# Fitting a nanobody to phosphoribosyl-ATP pyrophosphatase

How can a binder grip a surface that mixes acidic side chains, small hydrophobic patches and exposed backbone? Carboxylates are costly to strip of water, nonpolar patches need a close fit, and backbone hydrogen bonds demand precise geometry. This site on phosphoribosyl-ATP pyrophosphatase from Cutibacterium acnes presents all three problems. Every structure and effect on binding described here is a computed prediction, and none is measured.

Target: MSKTFEELFAELAIKSQTRPAGSGTVEELDRGVHAIGKKIVEEASEVWMAAEHEGNERLAEEICQEIYHLQVMMIKQGLSLDDVYKHL

Starting nanobody: QVQLVESGGGPVEAGGSLRLSCAASGRTSDILAIAWFRQAPGKEREFLSVLFWSSGSTSIADSVKGRFTMSRDPAKITVYLQMNGLKPEDTAVYYCAAFTRGLLFIPRFTLDDLDWGQGTQVTVSS

The predicted pose of the binder on its target:
């Protein structure tokens, strides 16, 4: 039973409000758009390198990390899922 | 809409245990997560735990970790909060709240957007 994209978003949304101590998500949100953006770019390069050299298990892990940081940006900026989906 | 009903509260002696229930009805297929909060007199609501419905994963607040655990019965669409080693400081109204799929469409989410139950009183005497 795996966490879904929507459950992850709900988790991050709840964390942004409850702000548990020691949360990496809360720390990242507090550092702001610049820090989140750097993580997004870093993880994009890891996805690329995993696809080129590291195999599909590693690639899936890196894609999950990229999804996570993209969702942190959405939470930081107050976007809903629909705000993004309407551009697909 | 999802309706939530808490039960199982009441008086209990310090050191005792209670199990709270949160029964969900209505559009229960829309539930992504159910959380427990409490509110002591004169204090803000305090987050206690959350269960994510599809994965079954849970998260427990540090303040109650080791004493409280959260579980579910998927057939009854019910979550439970098992509370052990209760202290007078645990006296509060306990609420469950649901994060439903509709909230994915709400920009700038806040906790007030959740579907809240009515609450159940827990009173811990020394």
């Amino acid at each position: 039973m795996s966490k879904t994209f929507e459950e992850l978003f709900a988790e991050l949304a709840i964390k942004s409000q409850t702000r548990p101590a020691g949360s990496g998500t809360v720390e990242e949100l507090d550092r702001g758009v610049h820090a989140i953006g750097k993580k997004i770019v870093e993880e994009a390069s890891e996805v690329w390198m995993a696809a080129e050299h590291e195999g599909n298990e590693r690639l899936a892990e890196e894609i999950c990390q990229e999804i996570y940081h993209l969702q942190v940006m959405m939470i930081k900026q107050g976007l809903s899922l629909d705000d993004v989906y309407k551009h697909l | 809409q999802v309706q939530l009903v808490e039960s199982g509260g009441g008086p209990v002696e310090a050191g005792g245990s209670l199990r709270l229930s949160c029964a969900a009805s209505g559009r229960t297929s829309d539930i992504l997560a159910i959380a427990w909060f409490r509110q002591a007199p004169g204090k803000e609501r305090e987050f206690l735990s959350v269960l994510f419905w599809s994965s079954g994963s849970t998260s427990i607040a540090d303040s109650v970790k080791g004493r409280f655990t959260m579980s579910r019965d998927p057939a009854k669409i019910t979550v439970y909060l098992q509370m052990n080693g209760l202290k007078p400081e645990d006296t509060a109204v306990y609420y469950c709240a649901a994060f439903t799929r509709g909230l994915l469409f709400i920009p700038r989410f806040t906790l007030d957007d959740l579907d809240w139950g009515q609450g159940t009183q827990v009173t811990v005497s020394s």

Numbering is sequential along each chain, with no antibody scheme. Each trial makes replacements in the parent, the best nanobody so far.

## Trial 1: A33->Y/R101->E/L104->F

In CDR1, A33 grazes the target's I14. In CDR3, R101 forms a salt bridge with target E6, while L104 packs on target E6, F9 and L81. Is this variant predicted to improve on the parent?

No, it is a large step backward. Y33 packs on target A10 and I14, but F104 loses F9 and E101 makes no steady contact. Putting an acid near E6 plausibly hurts, though the three effects cannot be separated.

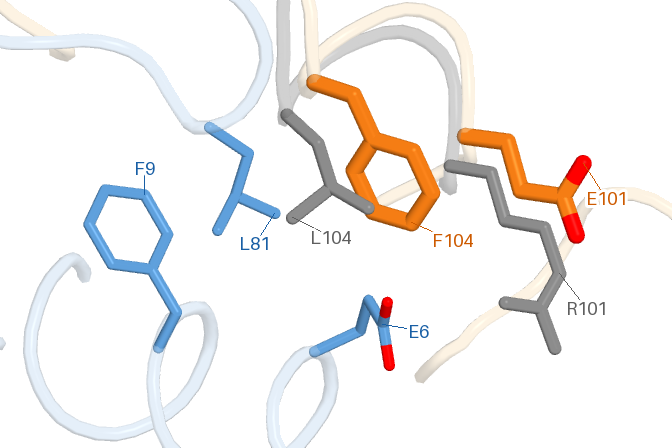
L104->F and R101->E near target E6, F9 and L81, with old side chains gray, new ones orange and target residues blue. Each close-up shows one of several predicted models, with close polar atoms joined by dashes; only those that persist from model to model count as bonds in the text.

## Trial 2: L104->R/F109->L

L104 lies against target E6, F9 and L81. F109, also in CDR3, packs on target A13 and Q17, and its backbone hydrogen-bonds to Q17. How does predicted binding shift, if at all?

It shifts downward. R104 adds backbone hydrogen bonds but leaves E6 and F9, and L109 only brushes A13 and Q17. Lost packing at either position could be responsible.

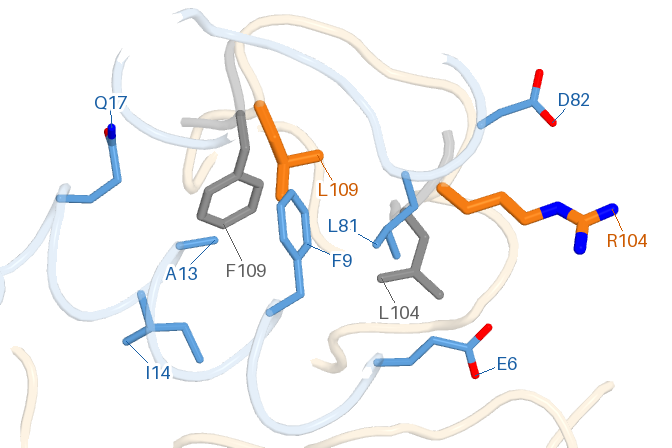
L104->R and F109->L with target E6, F9, A13, Q17 and L81.

## Trial 3: I106->N/L111->K

In CDR3, I106 hardly reaches target S80, whereas L111 rests on target Q17 and T18. Does this pair bring a predicted gain in affinity?

No, it brings a large loss, and no reliable pose emerges. Two hydrophobic side chains become polar together, which may disrupt the interface or the loop itself.

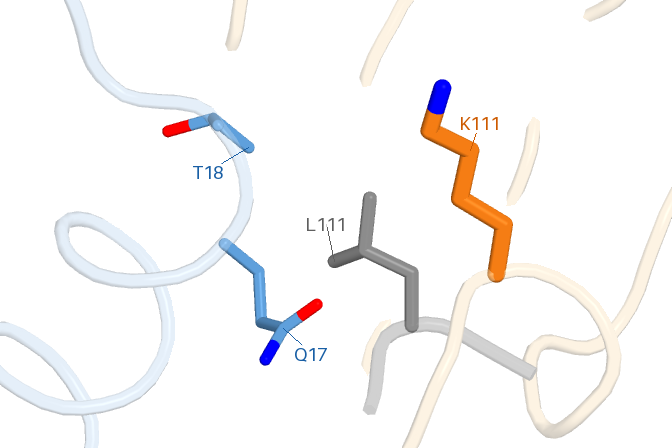
L111->K beside target Q17 and T18.

## Trial 4: V50->L/S54->R

In CDR2, V50 skims target I14, and S54 contacts target E7 through packing and a backbone hydrogen bond. Can this variant out-bind the parent in the prediction?

Yes, it can, and both replacements are carried forward. R54 forms a salt bridge with E7, hydrogen-bonds to the backbone of target S2 and packs on target T4. L50 touches target E11 and I14 only lightly. Arginine's reach and charge offer an attractive explanation, but leucine may contribute too.

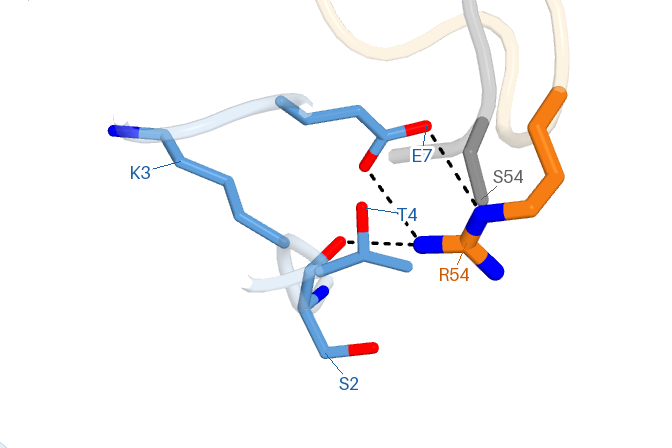
S54->R among target S2, K3, T4 and E7.

## Trial 5: L32->K

L32 in CDR1 now barely meets target E6. True or false: lysine here is predicted to favor binding.

False; it strongly disfavors binding, even though K32 forms a salt bridge with E6. The contacts do not explain the loss. Perhaps the ion pair fails to repay the cost of shedding water, or leucine supports the loop.

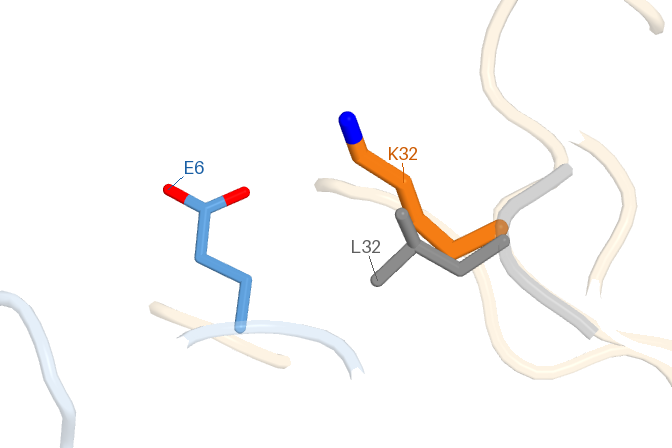
L32->K next to target E6.

## Trial 6: F52->K/F99->Y

F52 in CDR2 lies across target K3, E7 and E11, and F99 in CDR3 covers target A10 and I14. Is this variant a stronger predicted binder than the parent?

No, it is far weaker and has no trustworthy pose. Lysine removes a broad packing surface, and tyrosine brings a hydroxyl toward a nonpolar patch. Either could be damaging.

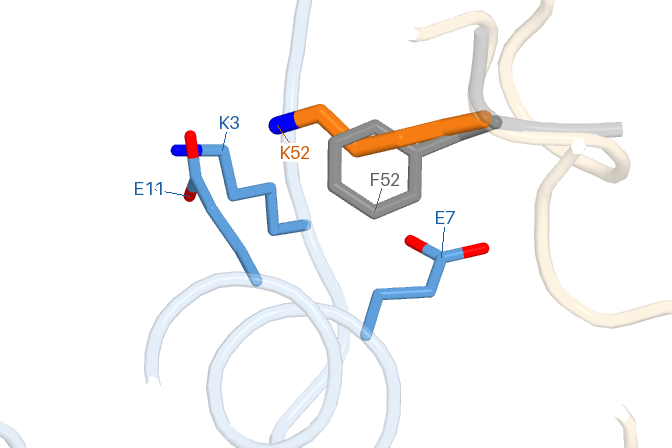
F52->K laid onto the parent's pose, with target K3, E7 and E11.

## Trial 7: F105->K

F105 in CDR3 packs against target D82. Should we expect the lysine variant to be an improvement?

Yes, it is predicted to improve binding, and K105 joins the parent. It still packs on D82, without forming a salt bridge. A flexible, positive side chain probably suits this acidic neighbor better than a hydrophobic ring does.

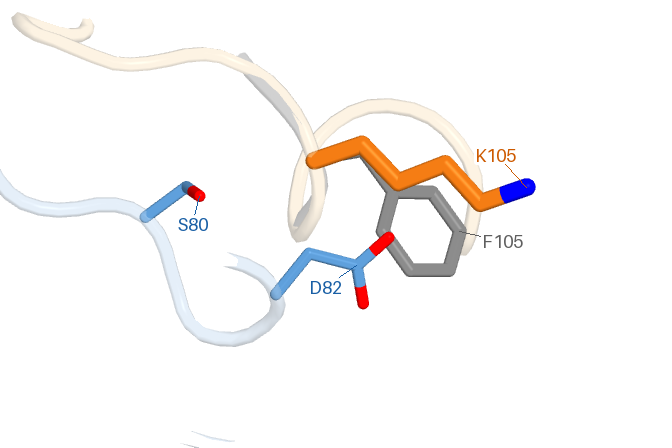
F105->K beside target S80 and D82.

## Trial 8: R54->S/L104->Y/F109->L

R54 holds target S2, T4 and E7; L104 packs on target E6 and L81; F109 spans target A13, I14 and Q17. Which way, if any, does computed binding move?

It moves down. Y104 adds packing on target Y85 and backbone hydrogen bonds to target S80 and D82. However, S54 trades the salt bridge for hydrogen bonds to E7, and L109 largely withdraws. These losses could mask a benefit at 104.

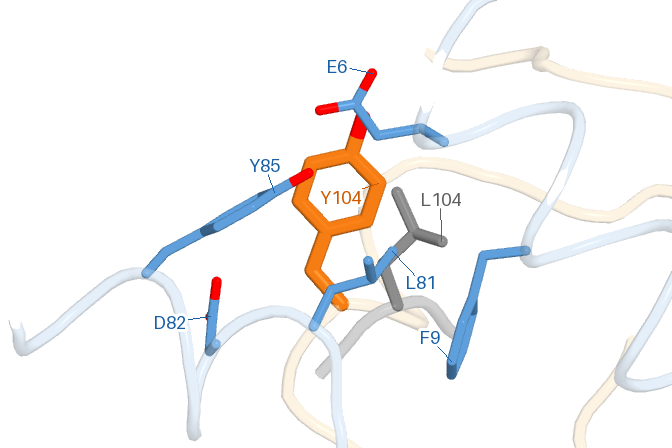
L104->Y with target E6, F9, L81, D82 and Y85.

## Trial 9: F52->Y/L104->A/R108->K

F52 covers target K3, E7 and E11, and L104 meets target E6 and L81. R108 in CDR3 packs on target G78 and hydrogen-bonds to the backbone of both Q77 and G78. Do these replacements raise predicted affinity?

No, they reduce it sharply. Y52 gains a hydrogen bond to E11, but A104 loses E6, K108 keeps only the backbone pairing with G78, and R54 loses its salt bridge. One new bond apparently cannot offset so much.

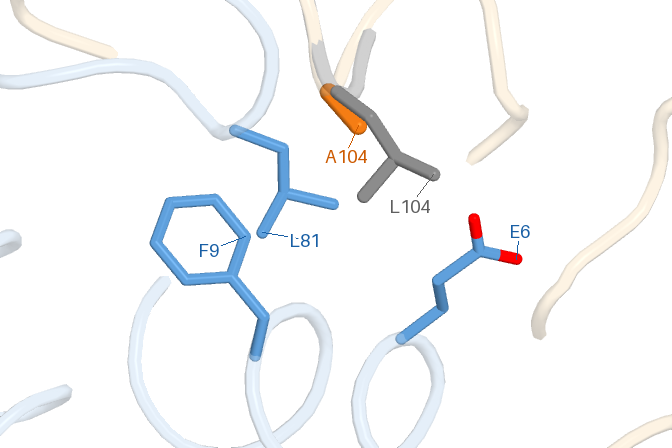
L104->A near target E6, F9 and L81.

## Trial 10: L104->Y/I106->V/T110->Q

L104 packs on target E6 and L81 and pairs with the L81 backbone. I106 grazes target S80, and T110, also in CDR3, rests on target Q17. Can this variant beat the parent's predicted binding?

Yes, and all three replacements stay. Y104 keeps leucine's contacts and adds backbone hydrogen bonds to target S80 and D82, while V106 and Q110 scarcely touch the target. Better seating of the loop is a plausible reason, although no replacement is isolated. The gain comes despite R101 losing its salt bridge to E6.

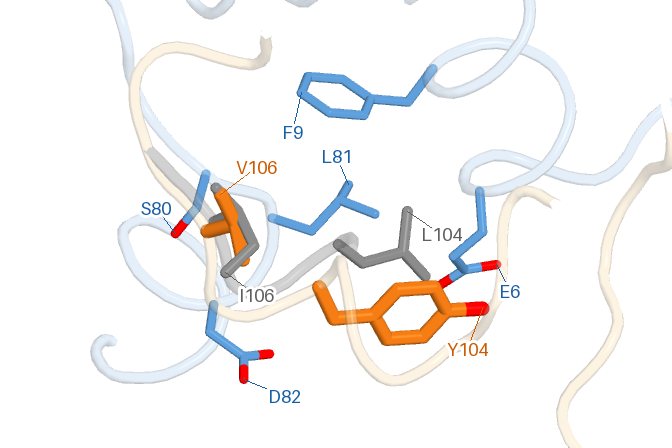
L104->Y and I106->V with target E6, F9, S80, L81 and D82.

## Trial 11: Y104->I

Y104 packs on target E6 and L81, and its backbone bonds to target S80, L81 and D82. True or false: isoleucine here is expected to favor binding.

False; predicted binding weakens. I104 still pairs with the backbone of L81 and D82 and packs on those residues and target Y85, but it loses E6 and the S80 bond. Tyrosine's longer side chain may better bridge the two parts of the site.

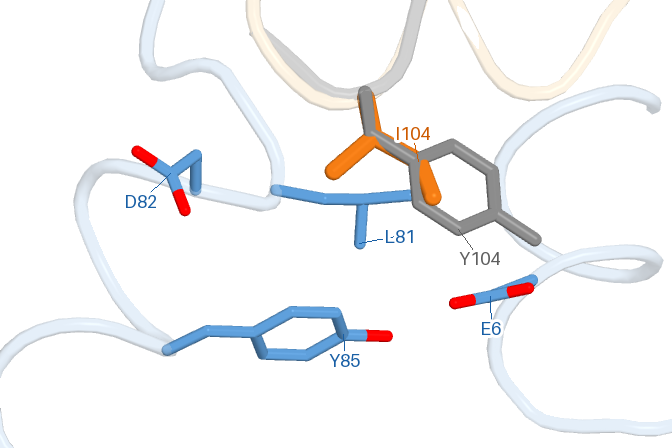
Y104->I among target E6, L81, D82 and Y85.

## Trial 12: F99->L/K105->R

F99 sits on target A10 and I14, while K105 now only brushes target S80 and D82. Is this variant modelled as a stronger binder?

No, it is weaker. Both new residues keep the same partners, so the contacts say little about why. Leucine may cover the nonpolar patch less fully, but arginine cannot be excluded as the cause.

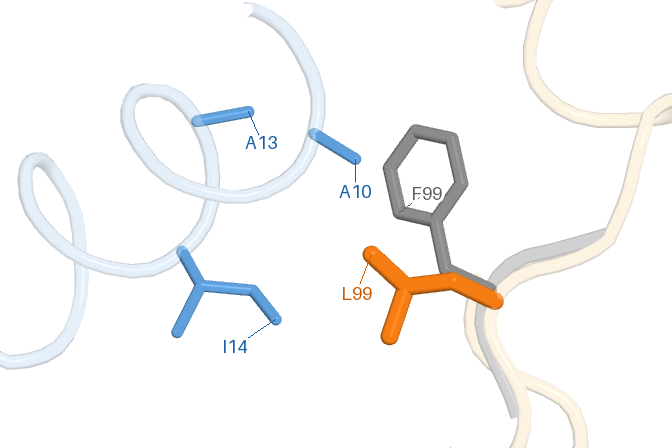
F99->L against target A10, A13 and I14.

## Trial 13: L111->F

L111 packs on target Q17 and T18. Is phenylalanine predicted to be an improvement?

No, it is a major setback. F111 keeps both contacts and adds target I14, and K105 gains a salt bridge to target D82. Yet framework F37 loses target T18, L50 loses target E11 and L32 loses target E6. The larger ring may wedge its neighbors out of position.

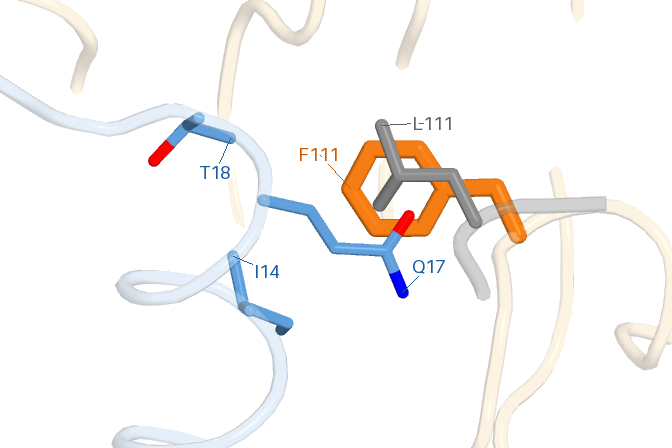
L111->F beside target I14, Q17 and T18.

## Trial 14: K105->E/V106->A

K105 lies loosely by target S80 and D82, and V106 by S80. What happens to predicted binding?

It falls, although the light contacts are unchanged. Repulsion between E105 and D82 would fit the earlier gain from lysine, but shrinking residue 106 may also matter.

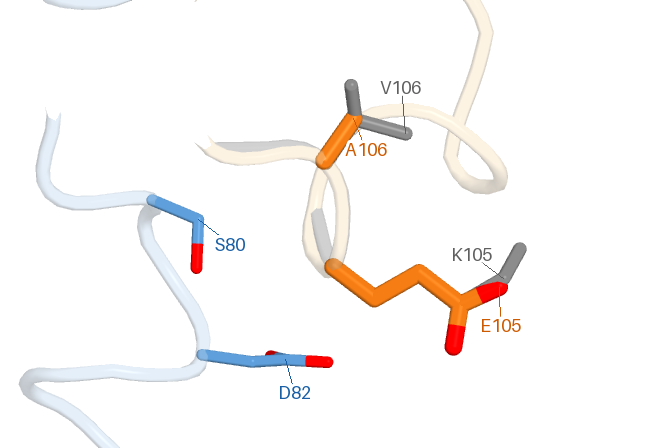
K105->E and V106->A near target S80 and D82.

## Trial 15: S55->D/F109->L

S55 in CDR2 packs on target M1. F109 covers target A13, I14 and Q17, with a backbone hydrogen bond to Q17. Is this a gain-of-affinity pair in the prediction?

No, predicted affinity drops. D55 only grazes target S2. L109 again loses the packing and the hydrogen bond, and L111 shifts from target T18 toward I14. Leucine seems too small to stand in for the ring.

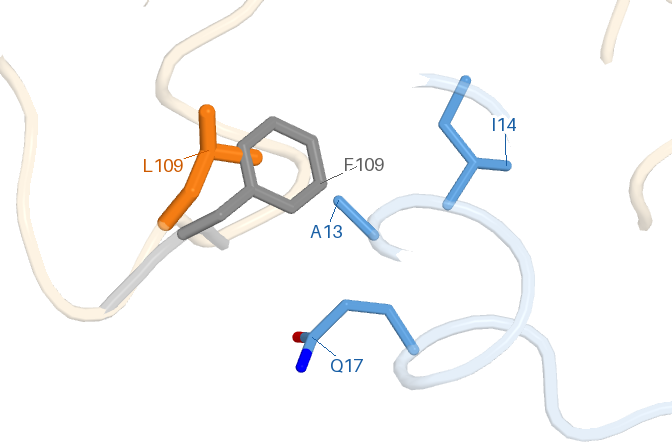
F109->L with target A13, I14 and Q17.

## Trial 16: S55->D

The parent's S55 rests on target M1. Can aspartate alone deliver tighter predicted binding?

No, it roughly ties, so the parent stays. D55 gives up M1 and barely reaches target S2, suggesting that the M1 contact matters little. This points to F109->L as the main cause of the previous loss.

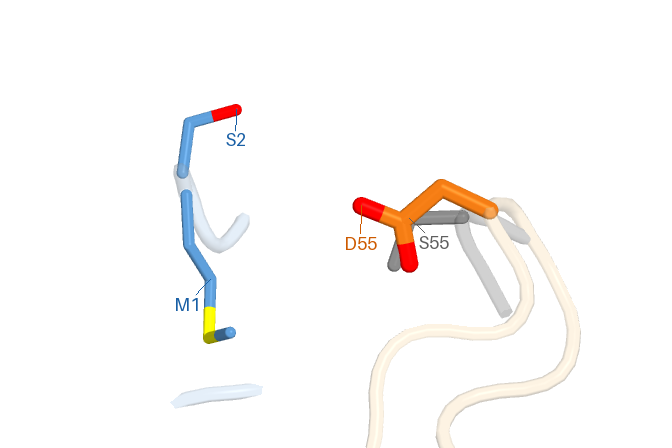
S55->D near target M1 and S2.

## Trial 17: L50->V/Y104->L

L50 packs on target E11, and Y104 links target E6 with the stretch from S80 to D82. True or false: restoring both starting residues is predicted to favor binding.

False; it disfavors binding greatly. V50 only skims target I14, and L104 keeps most contacts but loses the S80 bond. R54 also loses its salt bridge to target E7 and its bond to target S2. L50 may help position CDR2, though the two reversions are not separated.

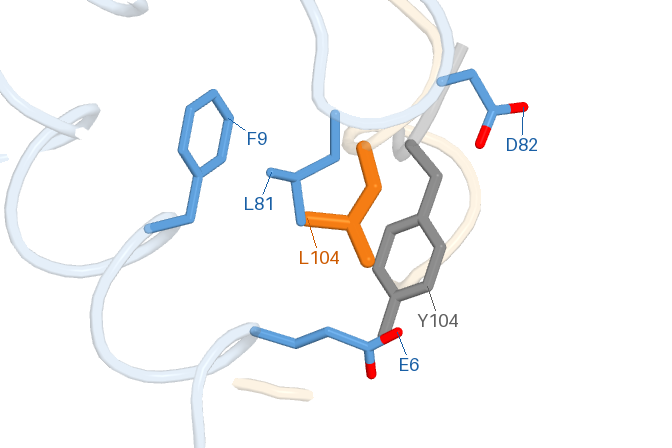
Y104->L with target E6, F9, L81 and D82.

## The best design and what the target wants

The best design comes from trial 10 and carries V50->L/S54->R/L104->Y/F105->K/I106->V/T110->Q. It is predicted to bind far better than the start, with a confidently modelled interface.

Final nanobody: QVQLVESGGGPVEAGGSLRLSCAASGRTSDILAIAWFRQAPGKEREFLSLLFWRSGSTSIADSVKGRFTMSRDPAKITVYLQMNGLKPEDTAVYYCAAFTRGLYKVPRFQLDDLDWGQGTQVTVSS

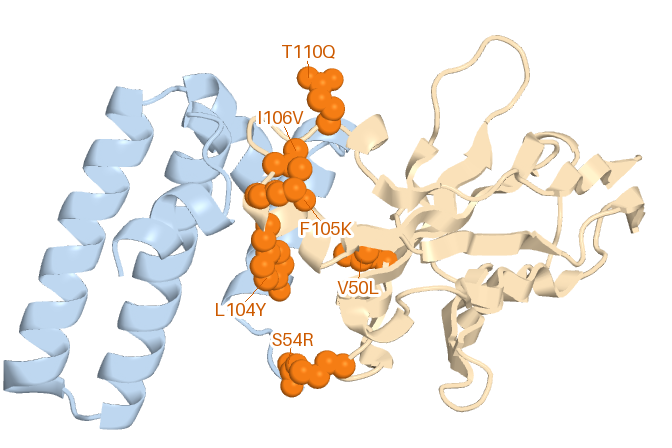
The final complex, with the target pale blue, the binder pale orange and side chains that differ from the start as orange spheres.

The predictions favor close packing along the target helix from E6 to T18. Binder F52 covers E7 and E11, F99 covers A10 and I14, and F109 covers A13, I14 and Q17, with the evidence for needing a ring clearest at 109. Leucine suits binder positions 32, 50 and 111, supported by framework F37 and F47.

They also favor selective positive charge: binder R54 reaching target E7, and K105 near target D82. At binder position 104, tyrosine is preferred to isoleucine, packing on target E6 and L81 while its backbone bonds to S80 through D82. Binder R108 adds backbone pairing with target G78, and position 55 tolerates serine or aspartate.

The predictions argue against lysine at binder position 32, phenylalanine at 111 and leucine at 109, and more tentatively against acids at 101 and 105. An added salt bridge or contact does not by itself ensure better predicted binding.